Biochemist: The target is a bacterial DUF4440 domain-containing protein: MEAIRAAMDHLIDRATNYDIDALQSIYHDDFHTTLVAPDSTVTTFNKQEFIEHFRKQADAGKHQLNTWAEWHDFHILGDTGVSVLTRKHSGMNNQEMKLLCNIEWRFEDGRWQVLREAIFMQPLDS

The starting binder is a nanobody: EVQLVESGGRLVRTGGSLRLSCAASGRIESSPYIGWFRQAPGKEREVVAAINNRDGSTWHADFVKGRFTISRDNAKNTVYLQMNSLKPEDTAVYYCAAFVDFEGLPLVSYWGQGTQVTVSS

This is the structural model for those sequences.
């Protein structure tokens, strides 16, 4: 329970600072993520593709990503876990987007690793 | 279905100006952004400028600020890219696109076919 919260906090901290080495350890080798745009366009990345995006942003000198998170739920069953949270993105032209995240965790090699992520992107209500 | 058709690309001299047009058909407002990307030979496509479809605000990449201006004519459902003070480095195929930004990664739902801009020395 607190271990997944700590793992999720660690993930947010490392990803928002583009810590590529940490991300290689946090994401399971079989990881993939599904990104759902507001118009329902779906994009899927495997681990290498997803981490390469962060590497490119770090090489370009991009500023820290938004660190805000709101927790909705989490469950642990044996060596598997699920967390549900909302993140914010303040992208170009200062438009804020919500990222509703469902994250599947697996305990393996002595640590919690992210196996799957589904991210639904929504404009913020204004 | 959304369709985007670019026009206006041509050869211009360094220091010159050019305006690109993107005629849109269909419901482009379902995407958070509409804007312009470019792809120089041997390089990846990169976002140049965008309009937020919700509030009409604009964004321009740092490498074009002060030189390029994106605008929209809602009556004609057309997006423009005014390009001034053109440099040889601006030579690229320019694409109109409807997209969302995921933490610096543009996820494009619809692309235009592209229009070539060539800036001679």

Where do they meet?

Structural biologist: Numbering each chain sequentially, the binder's CDR3 covers a largely hydrophobic target surface including Leu35, Phe45, Phe50, Leu99, Ile119 and Met121. CDR1 reaches target Pro38 and Asp39, and joins CDR2 around target Met92, Asn93 and Gln95. All structures and binding outcomes here are computed, not measured.

Biochemist: What does Tyr33Ile + Phe102Trp do to the binder?

Structural biologist: Predicted affinity is about unchanged, so the parent sequence, our running best, stays. Ile33 loses tyrosine's hydrogen bonds to target Met92, Asn93 and Gln95, while Trp102 keeps phenylalanine's hydrophobic contacts and adds target His53. A loss and a gain may cancel.

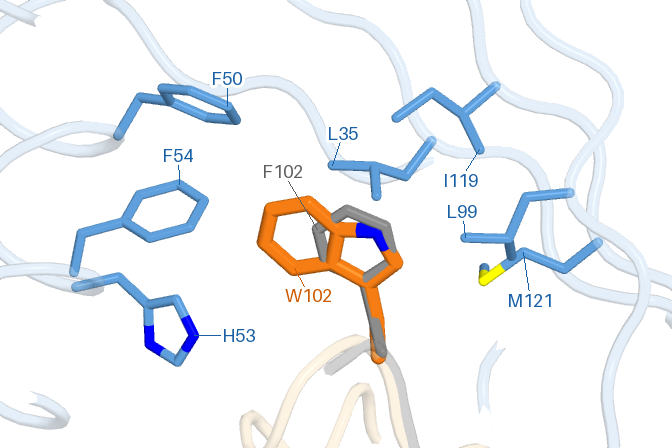
Phe102Trp near target Leu35, Phe50 and His53, with the old side chain gray, the new orange and target residues blue. Each close-up shows one of several predicted models, with close polar atoms joined by dashes; the description keeps to bonds found in a majority of the models.

Biochemist: And Trp59Met + Phe99Leu?

Structural biologist: That mutant ranks lower. Both aromatics originally lie against target Met92, and Trp59 also meets target Asn93. Smaller side chains may cover that area poorly, but the mutant cannot be placed reliably.

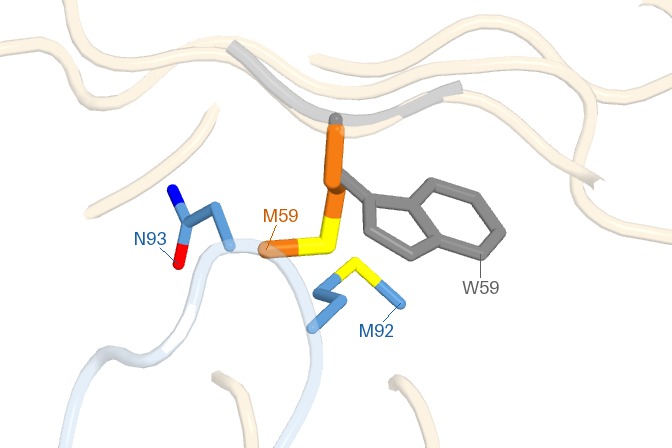
Trp59Met, overlaid on the parent sequence's pose, beside target Met92 and Asn93.

Biochemist: What about Phe99Val + Gly104Ser?

Structural biologist: Predicted affinity falls sharply. The ring against target Met92 goes, as does a glycine grazing target His53 and Gln57. CDR3 may need glycine's flexibility, though there is no dependable pose to check.

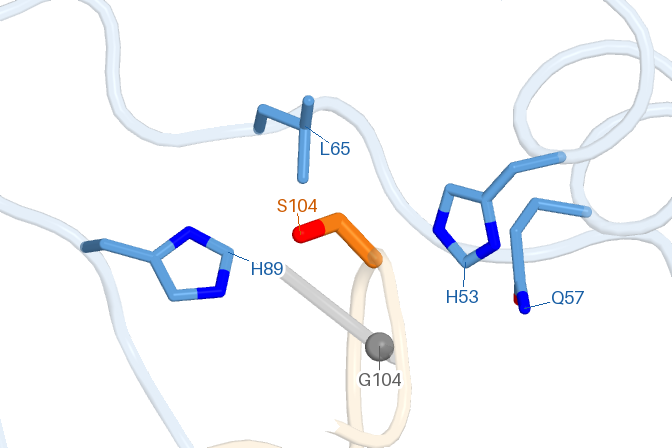
Gly104Ser near target His53 and Gln57.

Biochemist: How does Ser57Asn + Glu103Tyr fare?

Structural biologist: It ranks about level and is not kept. Position 57 retains only its backbone hydrogen bond to target Asn93. Tyr103 loses the salt bridge to target Arg87 but still contacts target Leu65, His89 and Leu99, suggesting the charge is dispensable.

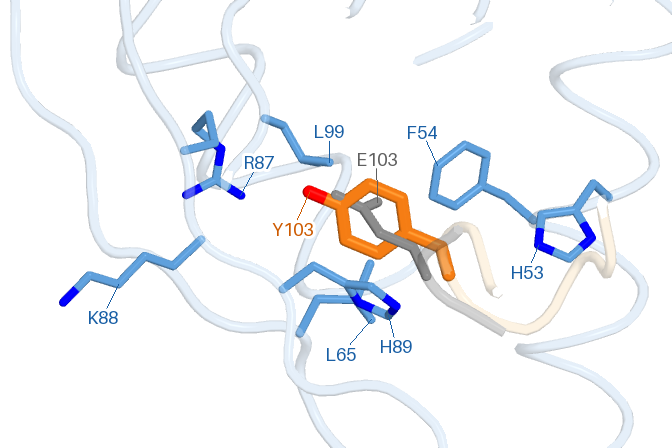
Glu103Tyr among target Leu65, Arg87, His89 and Leu99.

Biochemist: And Glu103Gln + Pro106Leu?

Structural biologist: Predicted affinity rises, and this becomes the parent sequence. Gln103 preserves glutamate's packing without the salt bridge. Leu106 reaches target Met92, where proline made no steady contact, although binder Asp101 stops packing there. The new hydrophobic contact plausibly helps, but neither replacement is tested alone.

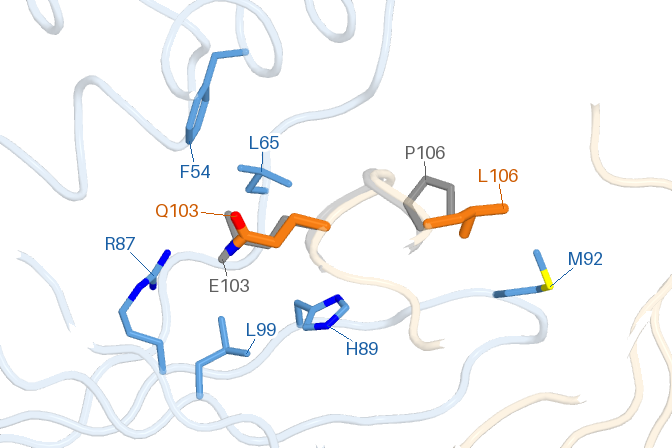
Glu103Gln + Pro106Leu with target Arg87, His89 and Met92.

Biochemist: What happens with Phe99Tyr + Leu105Tyr?

Structural biologist: The modelled interaction gets weaker. Binder residues 99 and 33 both lose hold of target Met92. Tyr105 stays on target Phe45 but trades His53 for Thr43. The larger, more polar side chains may shift CDR3.

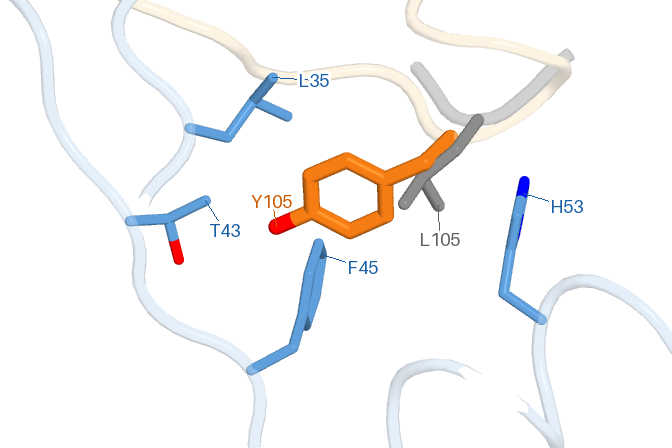
Leu105Tyr beside target Thr43, Phe45 and His53.

Biochemist: And Trp59Gln + Phe102Leu?

Structural biologist: It ranks far lower, with no trustworthy pose. One ring covered target Met92 and Asn93; the other sat among target Leu35, Phe50, Leu99, Ile119 and Met121. Lost hydrophobic packing at either site could be responsible.

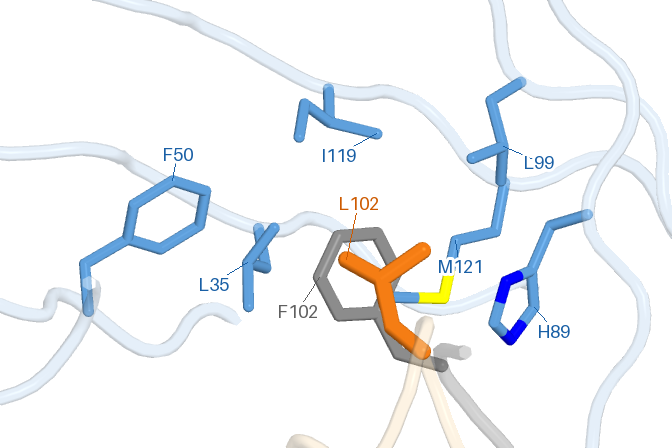
Phe102Leu among target Leu35, Phe50, Leu99 and Ile119.

Biochemist: What about Gln103Ser + Leu106Pro?

Structural biologist: Predicted affinity decreases. Ser103 hydrogen-bonds to target His89 but seems too short to reach Leu65 and Leu99 beside it. Restoring proline also removes leucine's contact with target Met92.

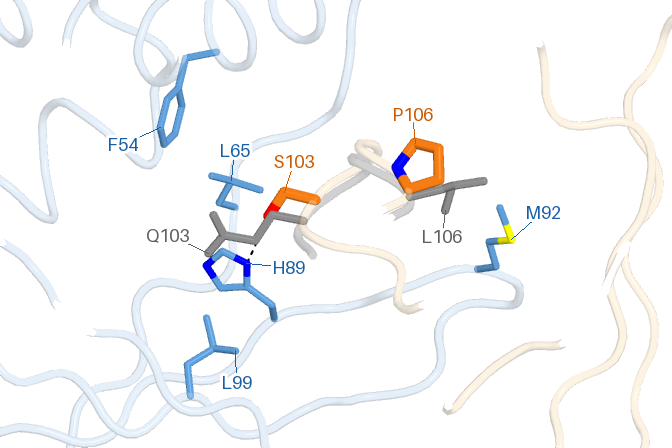
Gln103Ser + Leu106Pro with target Leu65, His89, Met92 and Leu99.

Biochemist: How about Ser30Ala + Asp101Ile?

Structural biologist: That is predicted to impair binding severely. Ser30 only brushes target Pro38 and Asp39, whereas Asp101 hydrogen-bonds to the backbone of target Met92. Isoleucine's side chain cannot, making it the likelier cause, though the mutant's geometry is uncertain.

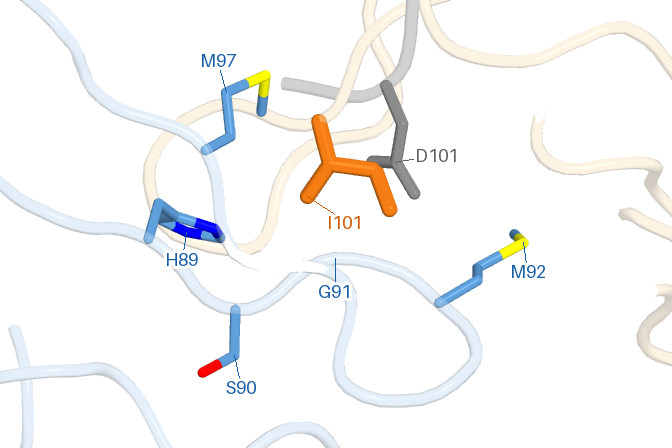
Asp101Ile near target His89, Gly91 and Met92.

Biochemist: And Tyr33Arg + Leu106Trp?

Structural biologist: Predicted affinity falls steeply. Both new residues still contact target Met92, but binder Ser57, Val100 and Asp101 lose contacts with target Asn93, Pro38 and Gly91, respectively. Accommodating the new side chains may displace other parts of the interface.

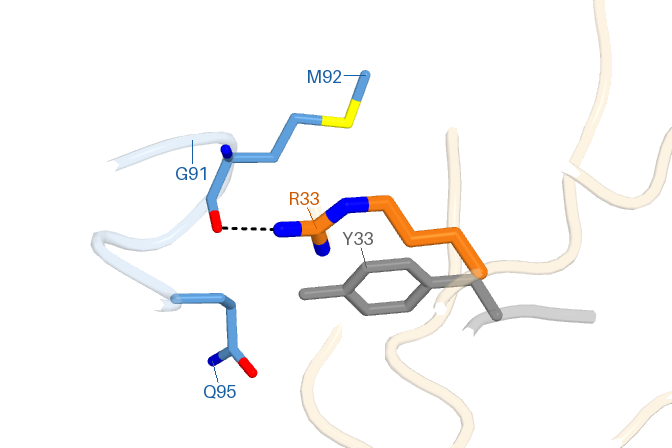
Tyr33Arg beside target Gly91, Met92 and Gln95.

Biochemist: What does Phe102Tyr + Leu107Val do?

Structural biologist: It ranks lower. Tyr102 keeps the same partners, but its hydroxyl may be costly to bury among them. The shorter Val107 stays on target Phe45 while exchanging Leu35 for Thr43.

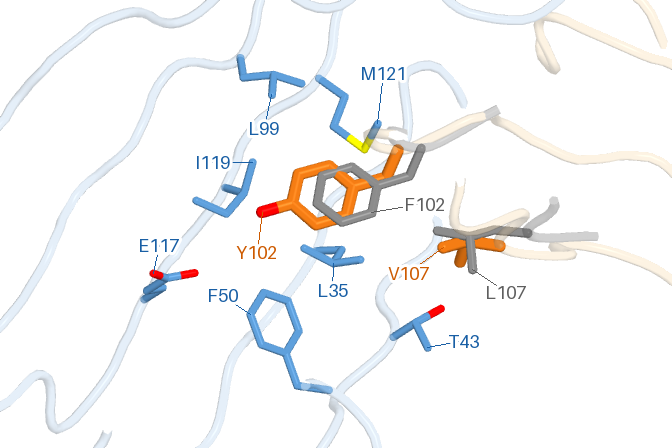
Phe102Tyr + Leu107Val with target Leu35, Thr43, Phe50 and Ile119.

Biochemist: And Asp101Thr + Leu107Ala?

Structural biologist: The modelled interaction gets much weaker, and no reliable pose emerges. Threonine may not reproduce aspartate's bond to the target Met92 backbone, and alanine probably cannot span target Leu35 and Phe45 as leucine does.

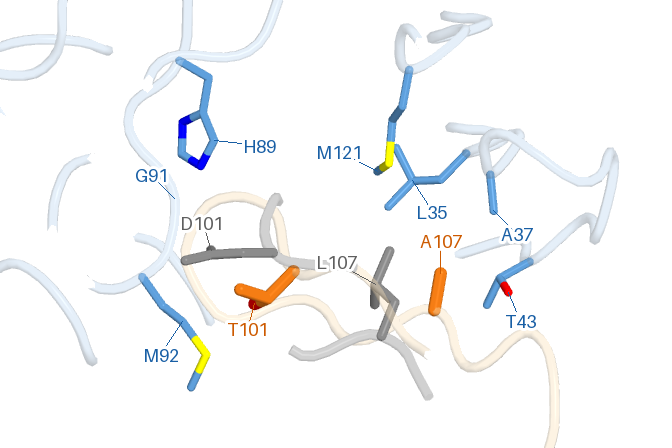
Asp101Thr + Leu107Ala near target Leu35, His89 and Met92.

Biochemist: What about Ser57Asn + Gln103Ser?

Structural biologist: Predicted affinity falls. Position 57 loses its hydrogen bond to target Asn93, and Ser103 again gives up target Leu65 and Leu99. Both Ser103 mutants also lose the backbone bond from binder Asp101 to target His89, suggesting that length at 103 matters.

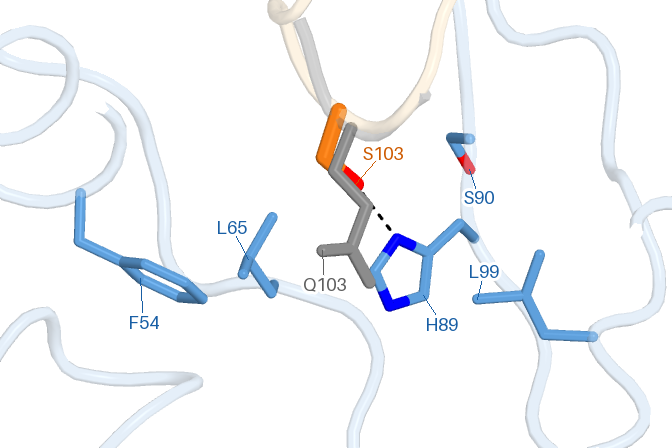
Gln103Ser among target Leu65, His89 and Leu99.

Biochemist: And Ser30Pro + Phe99Leu?

Structural biologist: This mutant ranks far lower, and its placement is uncertain. Proline could distort CDR1 near target Asp39, while leucine removes the ring against target Met92. Their effects cannot be separated.

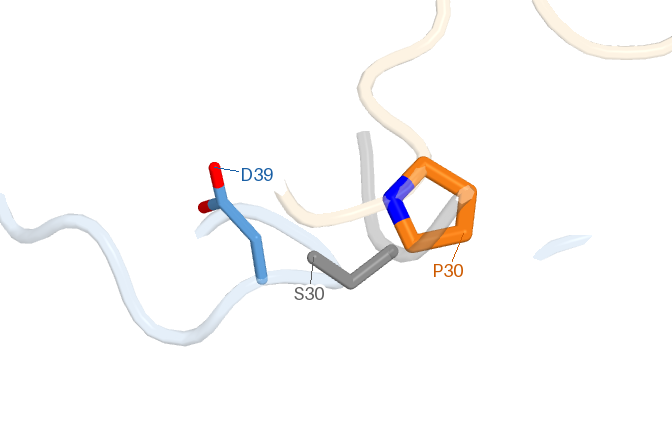
Ser30Pro beside target Asp39.

Biochemist: How does Tyr33Asn + Ser57Asn fare?

Structural biologist: It is predicted to improve binding, and both replacements enter the parent sequence. Asn33 leaves target Met92 and hydrogen-bonds to target Gln95, while binder Asp101 regains packing against that methionine. Asn57 bonds to target Asn93 through its backbone. Earlier Ser57Asn mutants showed no gain, which hints at the small amide at 33 without proving it.

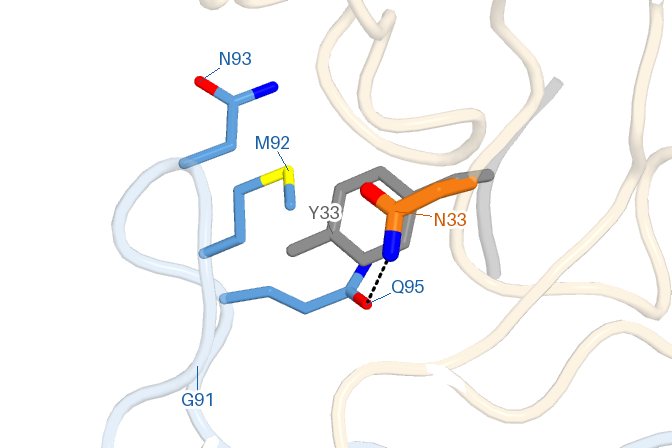
Tyr33Asn near target Met92, Asn93 and Gln95.

Biochemist: And Ala50Leu + Tyr110Ala?

Structural biologist: Predicted affinity decreases greatly. Leu50 presses against target Met92 and Asn93, which alanine only grazed, and binder Asn33 loses its bond to target Gln95, suggesting crowding. Ala110 also forfeits tyrosine's contact with target Thr41.

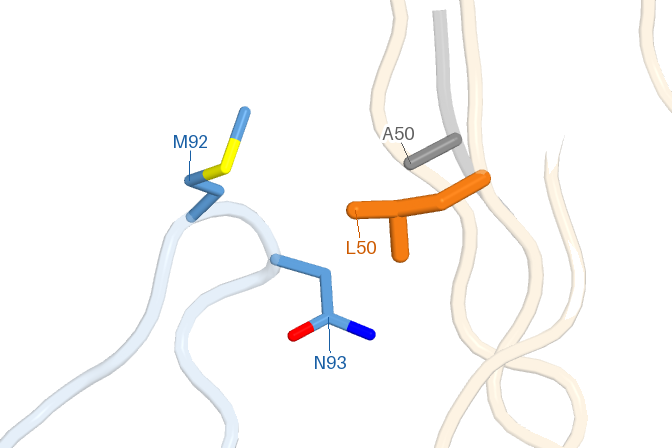
Ala50Leu beside target Met92 and Asn93.

Biochemist: What about Ser30Leu + Ile51Tyr?

Structural biologist: The modelled interaction gets stronger, giving a new parent sequence. Their own contacts don't explain it: position 30 still rests on target Asp39, and 51 still skims target Asn93. Binder Asn33, Ala50 and Asn57 gain hydrogen bonds to that asparagine, while binder Val47 and Phe99 leave target Met92, so the loops may settle differently.

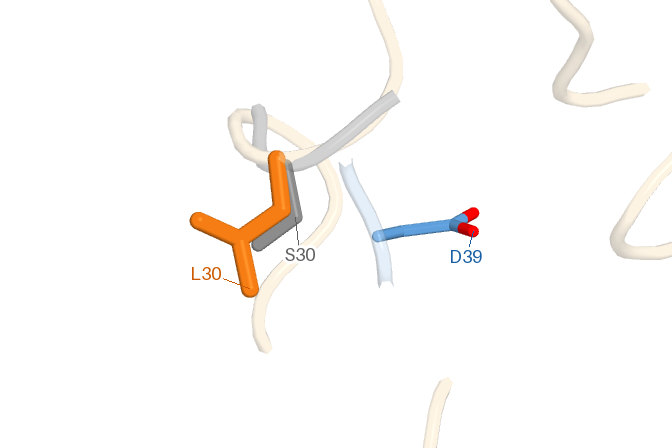
Ser30Leu beside target Asp39.

Biochemist: And Ala50Arg + Asn57Val?

Structural biologist: It ranks far lower. Arg50 engages target Met92 but loses alanine's backbone bond to target Asn93. Val57 loses target Asn93 and Asn94, and binder Asn33 and Asn52 also stop bonding to target Asn93. Dismantling that polar network probably explains the drop.

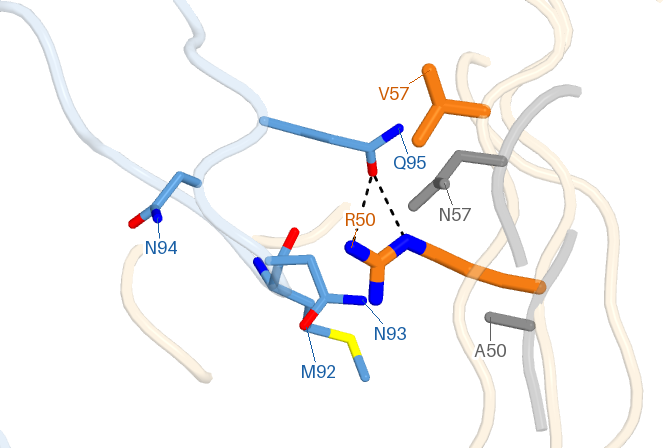
Ala50Arg + Asn57Val with target Met92, Asn93 and Asn94.

Biochemist: Which sequence ranks highest overall?

Structural biologist: The one carrying Ser30Leu + Tyr33Asn + Ile51Tyr + Ser57Asn + Glu103Gln + Pro106Leu. It ranks far above the start, with a confidently predicted interface: EVQLVESGGRLVRTGGSLRLSCAASGRIELSPNIGWFRQAPGKEREVVAAYNNRDGNTWHADFVKGRFTISRDNAKNTVYLQMNSLKPEDTAVYYCAAFVDFQGLLLVSYWGQGTQVTVSS

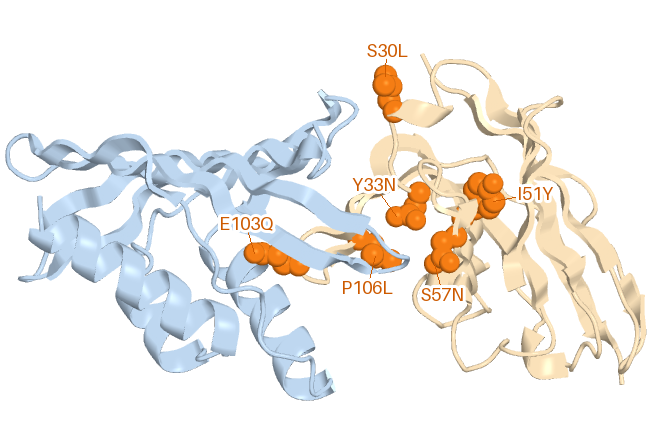
The final complex, target pale blue and binder pale orange, with side chains that differ from the start as orange spheres.

Biochemist: So what does this target want from a binder?

Structural biologist: The predictions favor a hydrophobic CDR3 beside a polar network, though paired replacements make individual preferences tentative. In the binder's CDR3, that means an aromatic without a hydroxyl at 102, leucines at 105, 106 and 107, and aspartate at 101 to bond with the target backbone. Position 103 seems to need enough length to reach target Leu65 and Leu99, but no charge.

Around target Asn93 and Gln95, they favor compact hydrogen-bonding residues such as binder Asn33, Asn52 and Asn57, with Trp59 alongside and a small residue at 50. They argue against bulk at 50, serine at 103, shortening Leu107, or stripping the rings from 59, 102 or 110. Binder Phe99 also looks worth keeping: its target contact is gone in the final model, yet every mutant replacing it ranks lower.